Refining a minibinder against TraE

TraE is an Escherichia coli protein involved in conjugative DNA transfer. The site considered here combines a long, largely hydrophobic helix near its N-terminus, a more polar second helix, and nearby loop and strand residues.

Target sequence: MEHGARLSTSRVMAIAFIFMSVLIVLSLSVNVIQGVNNYRLQNEQRTAVTPMGFNVPFAVSQNSADASYLQQMALSFIALRLNVSSETVDASHQALLQYIRPGAQNQMKVILAEEAKRIKNDNVNSAFFQTSVRVWPQYGRVEIHGVLKTWIGDSKPFTDIKHYILILKRENGVTWLDNFGETDDEKK

The starting design is a two-helix minibinder of 63 residues: SEEYQEFLELRRESLLSQKSAYLSMYRQFMEENPDDEEARELVRAAAEFTLAVFDRQLSLASQ

Co-folded model of the target and the binder:
Amino acid sequence: MEHGARLSTSRVMAIAFIFMSVLIVLSLSVNVIQGVNNYRLQNEQRTAVTPMGFNVPFAVSQNSADASYLQQMALSFIALRLNVSSETVDASHQALLQYIRPGAQNQMKVILAEEAKRIKNDNVNSAFFQTSVRVWPQYGRVEIHGVLKTWIGDSKPFTDIKHYILILKRENGVTWLDNFGETDDEKK
Amino acid sequence: SEEYQEFLELRRESLLSQKSAYLSMYRQFMEENPDDEEARELVRAAAEFTLAVFDRQLSLASQ
Repeated sequence: MEHGARLSTSRVMAIAFIFMSVLIVLSLSVNVIQGVNNYRLQNEQRTAVTPMGFNVPFAVSQNSADASYLQQMALSFIALRLNVSSETVDASHQALLQYIRPGAQNQMKVILAEEAKRIKNDNVNSAFFQTSVRVWPQYGRVEIHGVLKTWIGDSKPFTDIKHYILILKRENGVTWLDNFGETDDEKK
Repeated sequence: SEEYQEFLELRRESLLSQKSAYLSMYRQFMEENPDDEEARELVRAAAEFTLAVFDRQLSLASQ
């Protein structure tokens, strides 16, 4: 019984890891297809920023593992929502909706549908590059700063500095995205 | 070409950060789940594939 319960827990953790791996691969693949095509045809530029991710150390502990998990899940959700094109946005949003609680899905579908409509109507491509990530594991809160590059058609990209807050809740090995919001950037 | 090099550097920095976080999760999974060899094998295979994708992306960002 106790041994079987630990094996069941490890299987749930393995499934979550695999789902996260799939999400990462999808997000990287979408970004490559659009970014490489645009890059090979156009010279594009932006101001470099220093990533926080080289600032070791998450302590090697249970809290550190939880922080790394939350960070990676949040970055995957960011990619599914922000690393999009007119060709890929429906698939990305469908994947994101699987992490939205059933009671909130209808509202999120409306928001994402309006977002997708704008992306398709204006032939938008966008890619987000995080520059810093801060995690509060006890609250499931991930704060992400970064740069959103947006191409409308074949134009040069617009570059925006963005600050996002995501709230993630893990229940019985299932991770829910309870909030995905952009914060007010009035301080700078 | 300077614009391209700056884009590659930004992308490289982002990829390295994501890869580091991913590796940390992989190591933690393996430390916390020593007894379930079937689960460990599946996670190892997924990690090997995902890391190969990261490495390919990093190689492209170094052009």

All structures and effects on binding are computational predictions, not measurements. Each round makes replacements in the working design, the best binder so far, which stays unchanged unless a variant outperforms it. Residues belong to the binder unless marked as TraE's.

Round 1. What follows from S24→N, E32→L and N33→H? Loop residue N33 rests on TraE S10, while the other two only graze the target.

Result: The variant underperforms in silico. It has no reliable placement, so the cause is unclear.

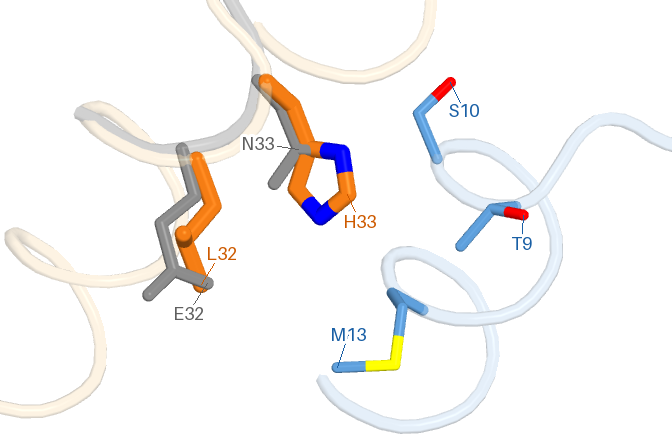
N33→H and E32→L near TraE T9, S10 and M13, with old side chains (superimposed) gray, new ones orange and target residues blue. Throughout, dashed lines are the polar contacts of just the one model drawn; some don't hold up in repeat predictions, and the text doesn't count them.

Round 2. How do L10→R, E13→R and S14→A fare in helix 1? L10 lies against TraE F129, S14 hydrogen-bonds to TraE Q130, and E13 has no lasting contact.

Result: Predicted binding is about the same. R10 and A14 give up those contacts, but the binder shifts and F7 finds TraE G35, so new packing may offset the losses.

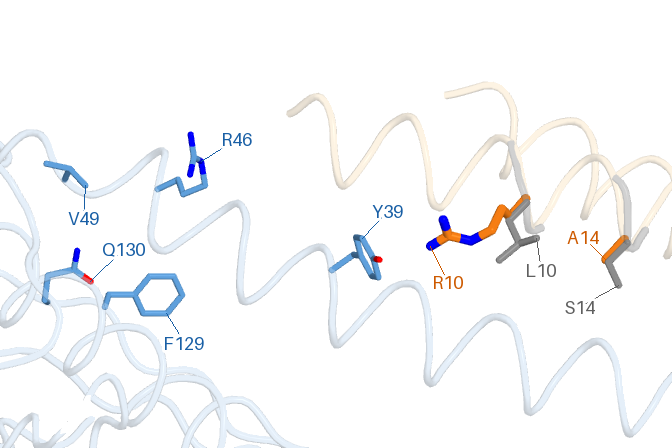
L10→R and S14→A with TraE Y39, F129 and Q130.

Round 3. What about L8→M and Q57→P? L8 is off the interface, and Q57 in helix 2 brushes TraE L28.

Result: Weaker binding is predicted, with no dependable pose. Proline lacks a backbone amide hydrogen and may disrupt the helix.

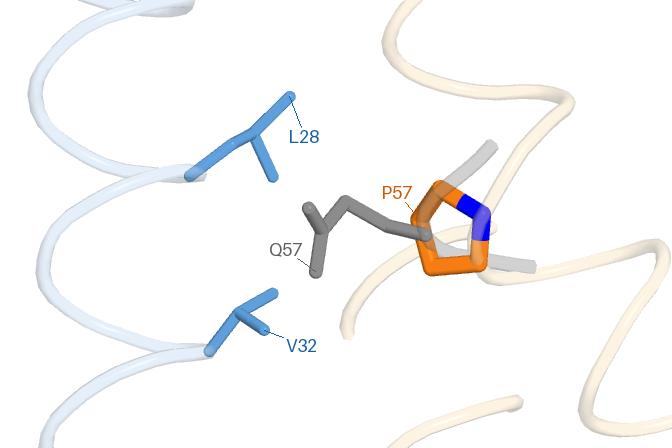
Q57→P with TraE L28 and V32.

Round 4. What do A21→N, N33→Q and D36→M do? A21 grazes TraE S68, both loop residues touch TraE S10, and D36 forms a salt bridge with TraE R11.

Result: They are expected to reduce affinity. The pose is uncertain, but methionine cannot keep the salt bridge, a plausible cost.

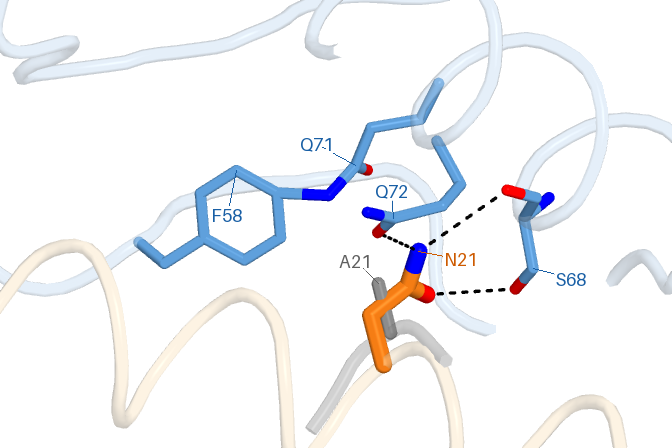
A21→N with TraE S68, Q71 and Q72.

Round 5. How do S17→Q and S20→A compare? S17 lightly touches TraE Q71 and Q130, and S20 has no steady partner.

Result: Expected affinity is essentially unchanged. The binder shifts, but neither new side chain engages TraE.

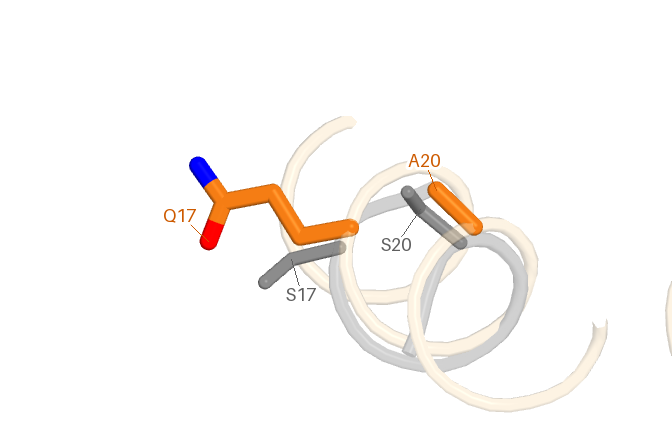
S17→Q and S20→A, with the old binder superimposed.

Round 6. What happens with F29→D and F54→M? F29 in helix 1 covers TraE M13 and A14, and F54 in helix 2 meets TraE I24 and L28.

Result: This is expected to be a weaker binder, and its placement is unresolved. A carboxylate probably suits that nonpolar patch poorly, though M54 may contribute.

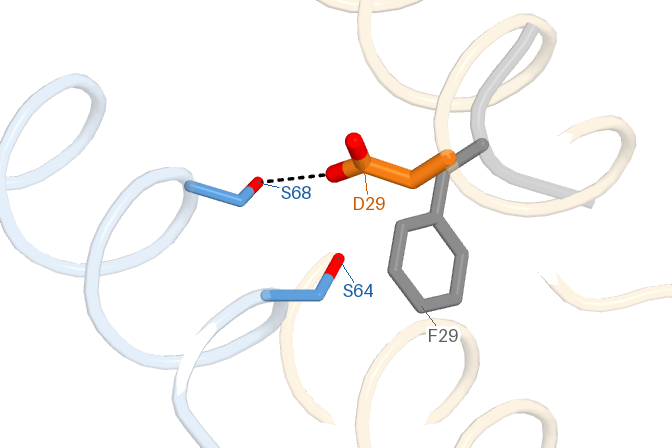
F29→D with TraE S64 and S68, the old binder superimposed.

Round 7. What comes of Q18→Y and Q28→H? Q18 skims TraE Q72, L75 and Q130, while Q28 sits against TraE A65.

Result: The variant performs about equally in silico. In a shifted pose, Y18 only grazes TraE F129 and Q130, and H28 leaves TraE A65, suggesting that contact is dispensable.

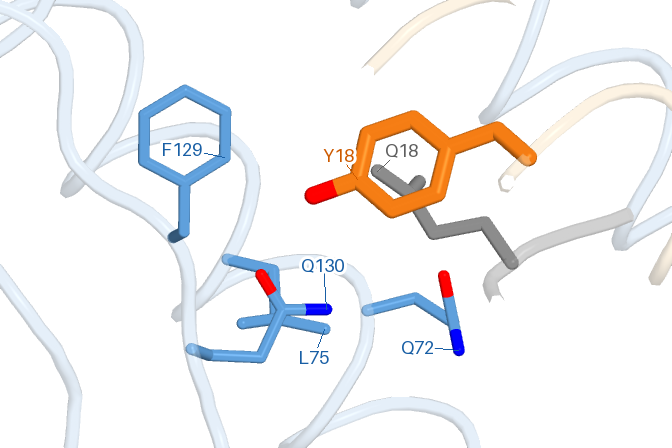
Q18→Y with TraE Q72, L75, F129 and Q130.

Round 8. How do L10→E, R11→E and Q57→N affect binding? L10 and R11 lean on TraE F129, and Q57 brushes TraE L28.

Result: Little change is predicted. Neither glutamate holds TraE F129, but the binder moves and L60 reaches TraE V32, perhaps compensating.

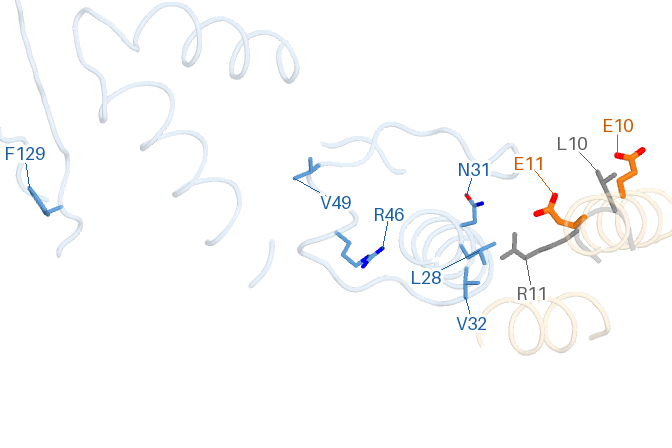
R11→E and L10→E with TraE L28, V32, R46 and F129.

Round 9. What about S1→H and A46→Q? S1 has no regular partner, and A46 in helix 2 just reaches TraE I18 and S21.

Result: The variant is predicted to bind worse and finds no clear pose. Glutamine may be too large for the space beside the target helix.

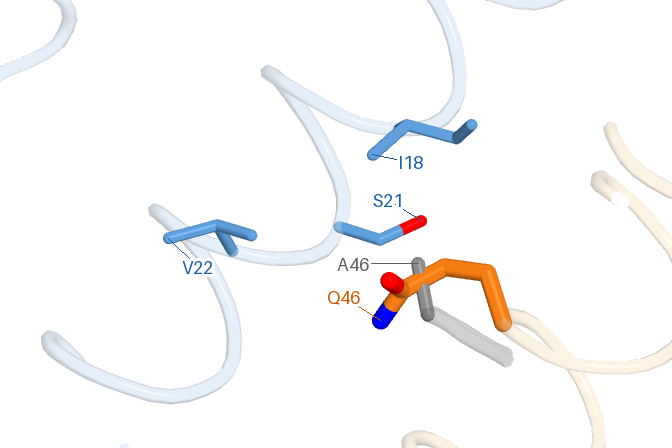
A46→Q with TraE I18, S21 and V22.

Round 10. What follows from S20→A, A21→N and L51→F? A21 in helix 1 grazes TraE S68, Q71 and Q72, and the others are off the interface.

Result: The variant is predicted to bind more tightly and becomes the working design. N21 hydrogen-bonds to the backbone of TraE S68, while A20 and F51 make no lasting contact. As the binder shifts, Q18 engages TraE Q72 and L75, and Q57 settles on TraE L28. A better polar fit may explain the gain, but N21 is not tested alone and also appears in the unsuccessful round 4.

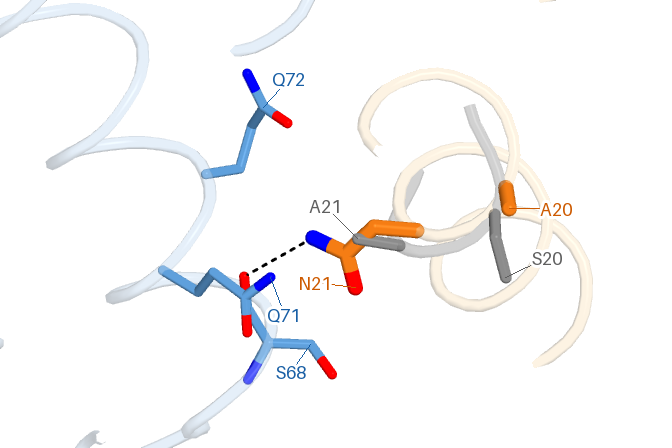
A21→N and S20→A with TraE S68, Q71 and Q72.

Round 11. How do R11→E, R56→I and Q57→N fare? R11 skims TraE L28 and F129, R56 has no steady partner, and Q57 rests on TraE L28.

Result: Far weaker binding is predicted. N57 keeps its contact and E11 grazes TraE I33, but F7 and L10 leave TraE F129. Round 8 tolerates E11 and N57, so I56 or the changed background may be responsible.

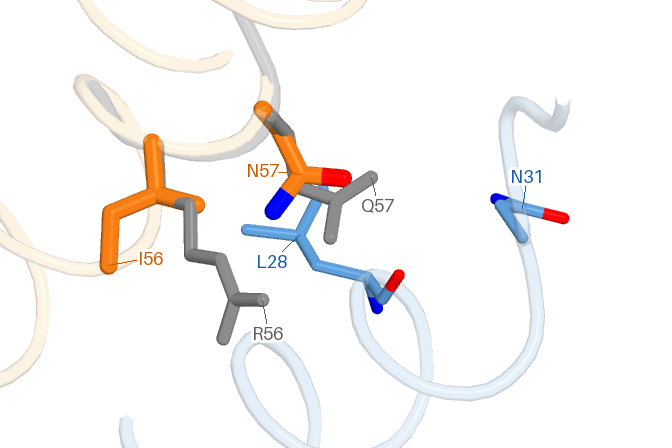
Q57→N and R56→I with TraE L28 and N31, the old binder superimposed.

Round 12. What do Y4→L, Y22→I and M25→I do in helix 1? Y4 touches TraE N37. Y22 lies across TraE F17, M20 and I24 and hydrogen-bonds to TraE S21, while M25 spans TraE M20, S68 and Y69.

Result: The variant probably underperforms in silico. L4 meets TraE Y39 and I25 retains methionine's partners, but I22 loses TraE F17 and S21. Tyrosine's ring and hydroxyl may be missed.

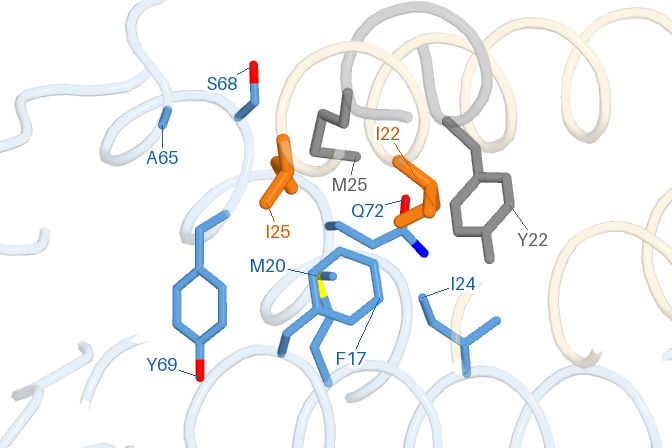
M25→I and Y22→I with TraE F17, M20, I24, S68 and Y69.

Round 13. What comes of L10→N, N21→H and L60→Y? L10 contacts TraE F129, N21 bonds to the backbone of TraE S68, and L60 is off the interface.

Result: This is expected to be a much weaker binder. N10 and H21 lose their partners, Y60 only brushes TraE Q45, and Q18 loses its bond to TraE Q72. Releasing several anchors together may explain the drop.

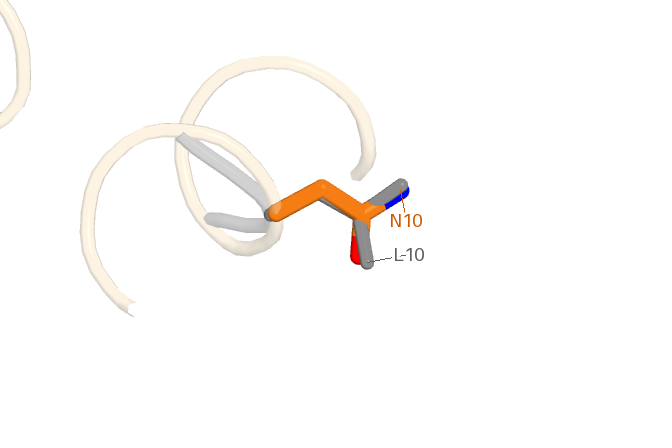
L10→N, with the old binder superimposed.

Round 14. How do M25→Q and L42→M compare? M25 sits between the two TraE helices, and L42 grazes TraE I18.

Result: Predicted binding is probably worse. M42 changes little, and Q25 gains a hydrogen bond to the backbone of TraE A65, but the binder shifts and D36 loses its salt bridge. Placing an amide against TraE F17, M20 and Y69 may cost more than the bond returns.

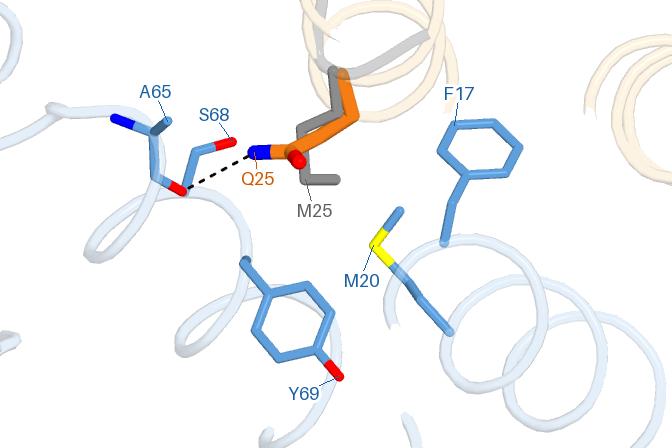
M25→Q with TraE F17, M20, A65 and Y69, the old binder superimposed.

Round 15. What happens with S14→L and L60→N? S14 hydrogen-bonds to TraE Q130, and L60 has no lasting contact.

Result: The pair is expected to reduce affinity sharply, and no reliable pose emerges. Round 2 tolerates alanine at position 14, so leucine's bulk may matter more than the lost bond, although N60 could also contribute.

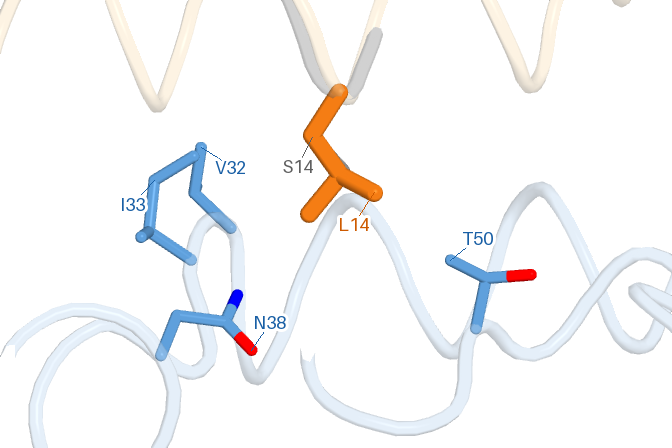
S14→L with TraE V32, I33, N38 and T50, the old binder superimposed.

Round 16. What about Y22→W, D36→F and A39→W? Y22 lies on the long TraE helix, D36 pairs with TraE R11, and A39 skims TraE S10, R11 and A14.

Result: The variant underperforms severely in silico and cannot be placed with confidence. The large rings probably crowd the interface, and phenylalanine cannot form the salt bridge.

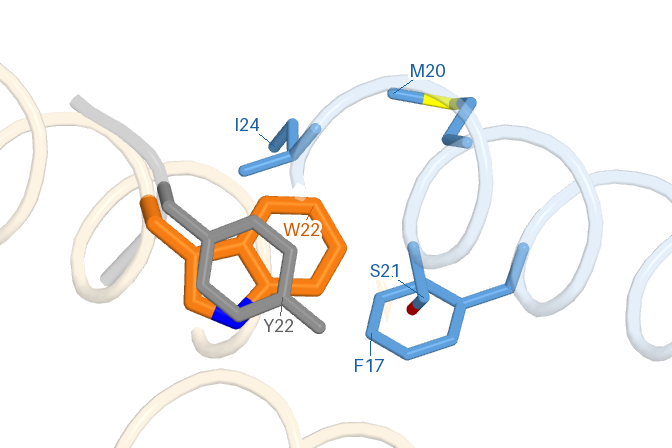
Y22→W with TraE F17, M20, S21 and I24, the old binder superimposed.

Round 17. How do F7→Q, N33→S and L42→M affect binding? F7 rests against TraE I33 and F129, N33 against TraE S10 and M13, and L42 brushes TraE I18.

Result: The variant is predicted to bind far worse, with an uncertain pose. Losing the aromatic packing is one possible cause, and the shorter side chain at 33 is another.

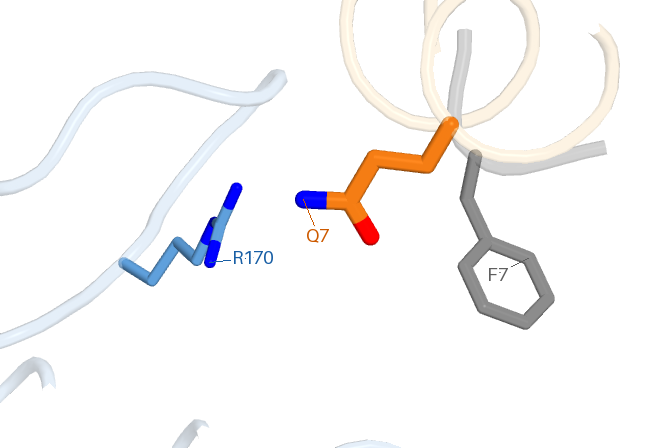
F7→Q with TraE R170, the old binder superimposed.

Round 18. What follows from Y4→R and L58→I? Y4, early in helix 1, touches TraE N37, while L58 in helix 2 is off the interface.

Result: The variant outperforms the working design in silico, and both replacements are kept. Neither new residue steadily touches TraE, so the contacts do not explain the gain.

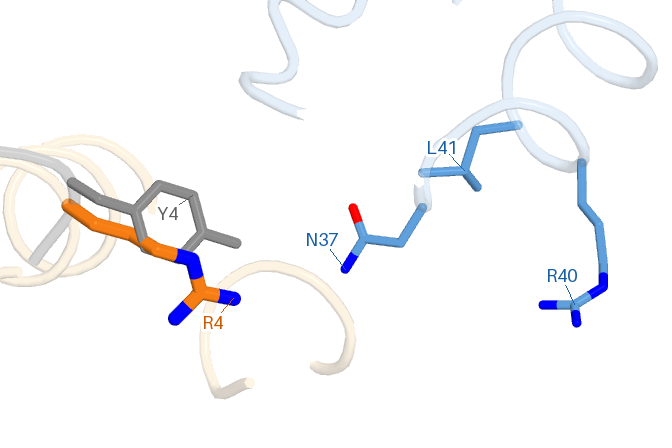
Y4→R with TraE N37, R40 and L41.

Round 19. What do S17→Q, K19→R and R27→E do? All three sit in helix 1 without a regular target partner.

Result: They are expected to enhance affinity and are carried forward. The new residues also stay clear of TraE, leaving the gain unexplained by contacts. A steadier helix is one possibility.

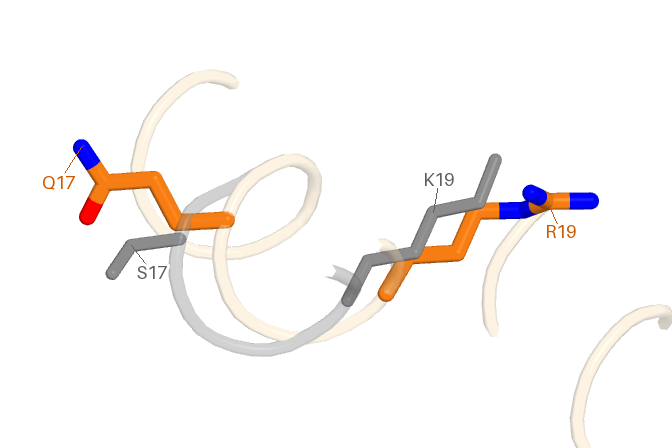
Close-up of S17→Q and K19→R.

The best design overall comes from round 19: SEERQEFLELRRESLLQQRANYLSMYEQFMEENPDDEEARELVRAAAEFTFAVFDRQISLASQ

It carries Y4→R, S17→Q, K19→R, S20→A, A21→N, R27→E, L51→F and L58→I. It is predicted to bind far better than the starting design, with moderate confidence in the modelled interface.

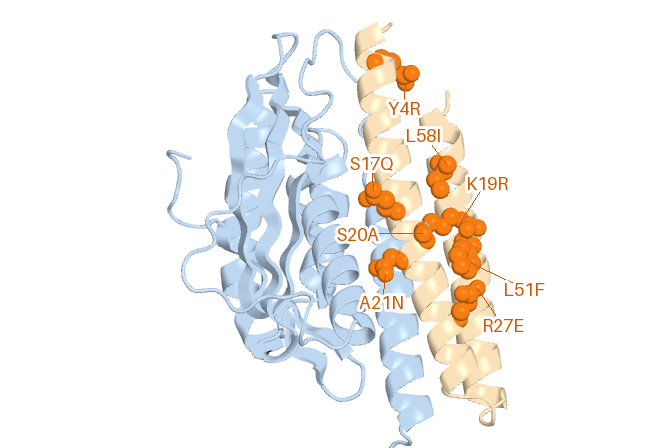
The whole final complex, with TraE pale blue, the binder pale orange and side chains that differ from the start as orange spheres.

The predictions favor a hydrophobic face along TraE's long helix. Y22, Y26, F29, V43 and A47 cover the stretch around TraE A14 and F17, while F49, T50, V53, F54 and Q57 continue over TraE I24, V25 and L28. Tyrosine at 22 adds a hydrogen bond to TraE S21, and flexible, nonpolar M25 bridges both target helices.

Around that core, they favor amides at 18 and 21 for TraE Q72 and S68, asparagine at 33 beside TraE S10, acids at 36 and 38 for TraE R11, and hydrophobic F7 and L10 for TraE F129. Positions outside the interface also appear worth varying. Because replacements come in groups, the warnings are tentative: avoid bulk at 14, 39 and 46, polar side chains at 7, 25 and 29, replacing Y22, proline within helix 2, and losing the acid at 36.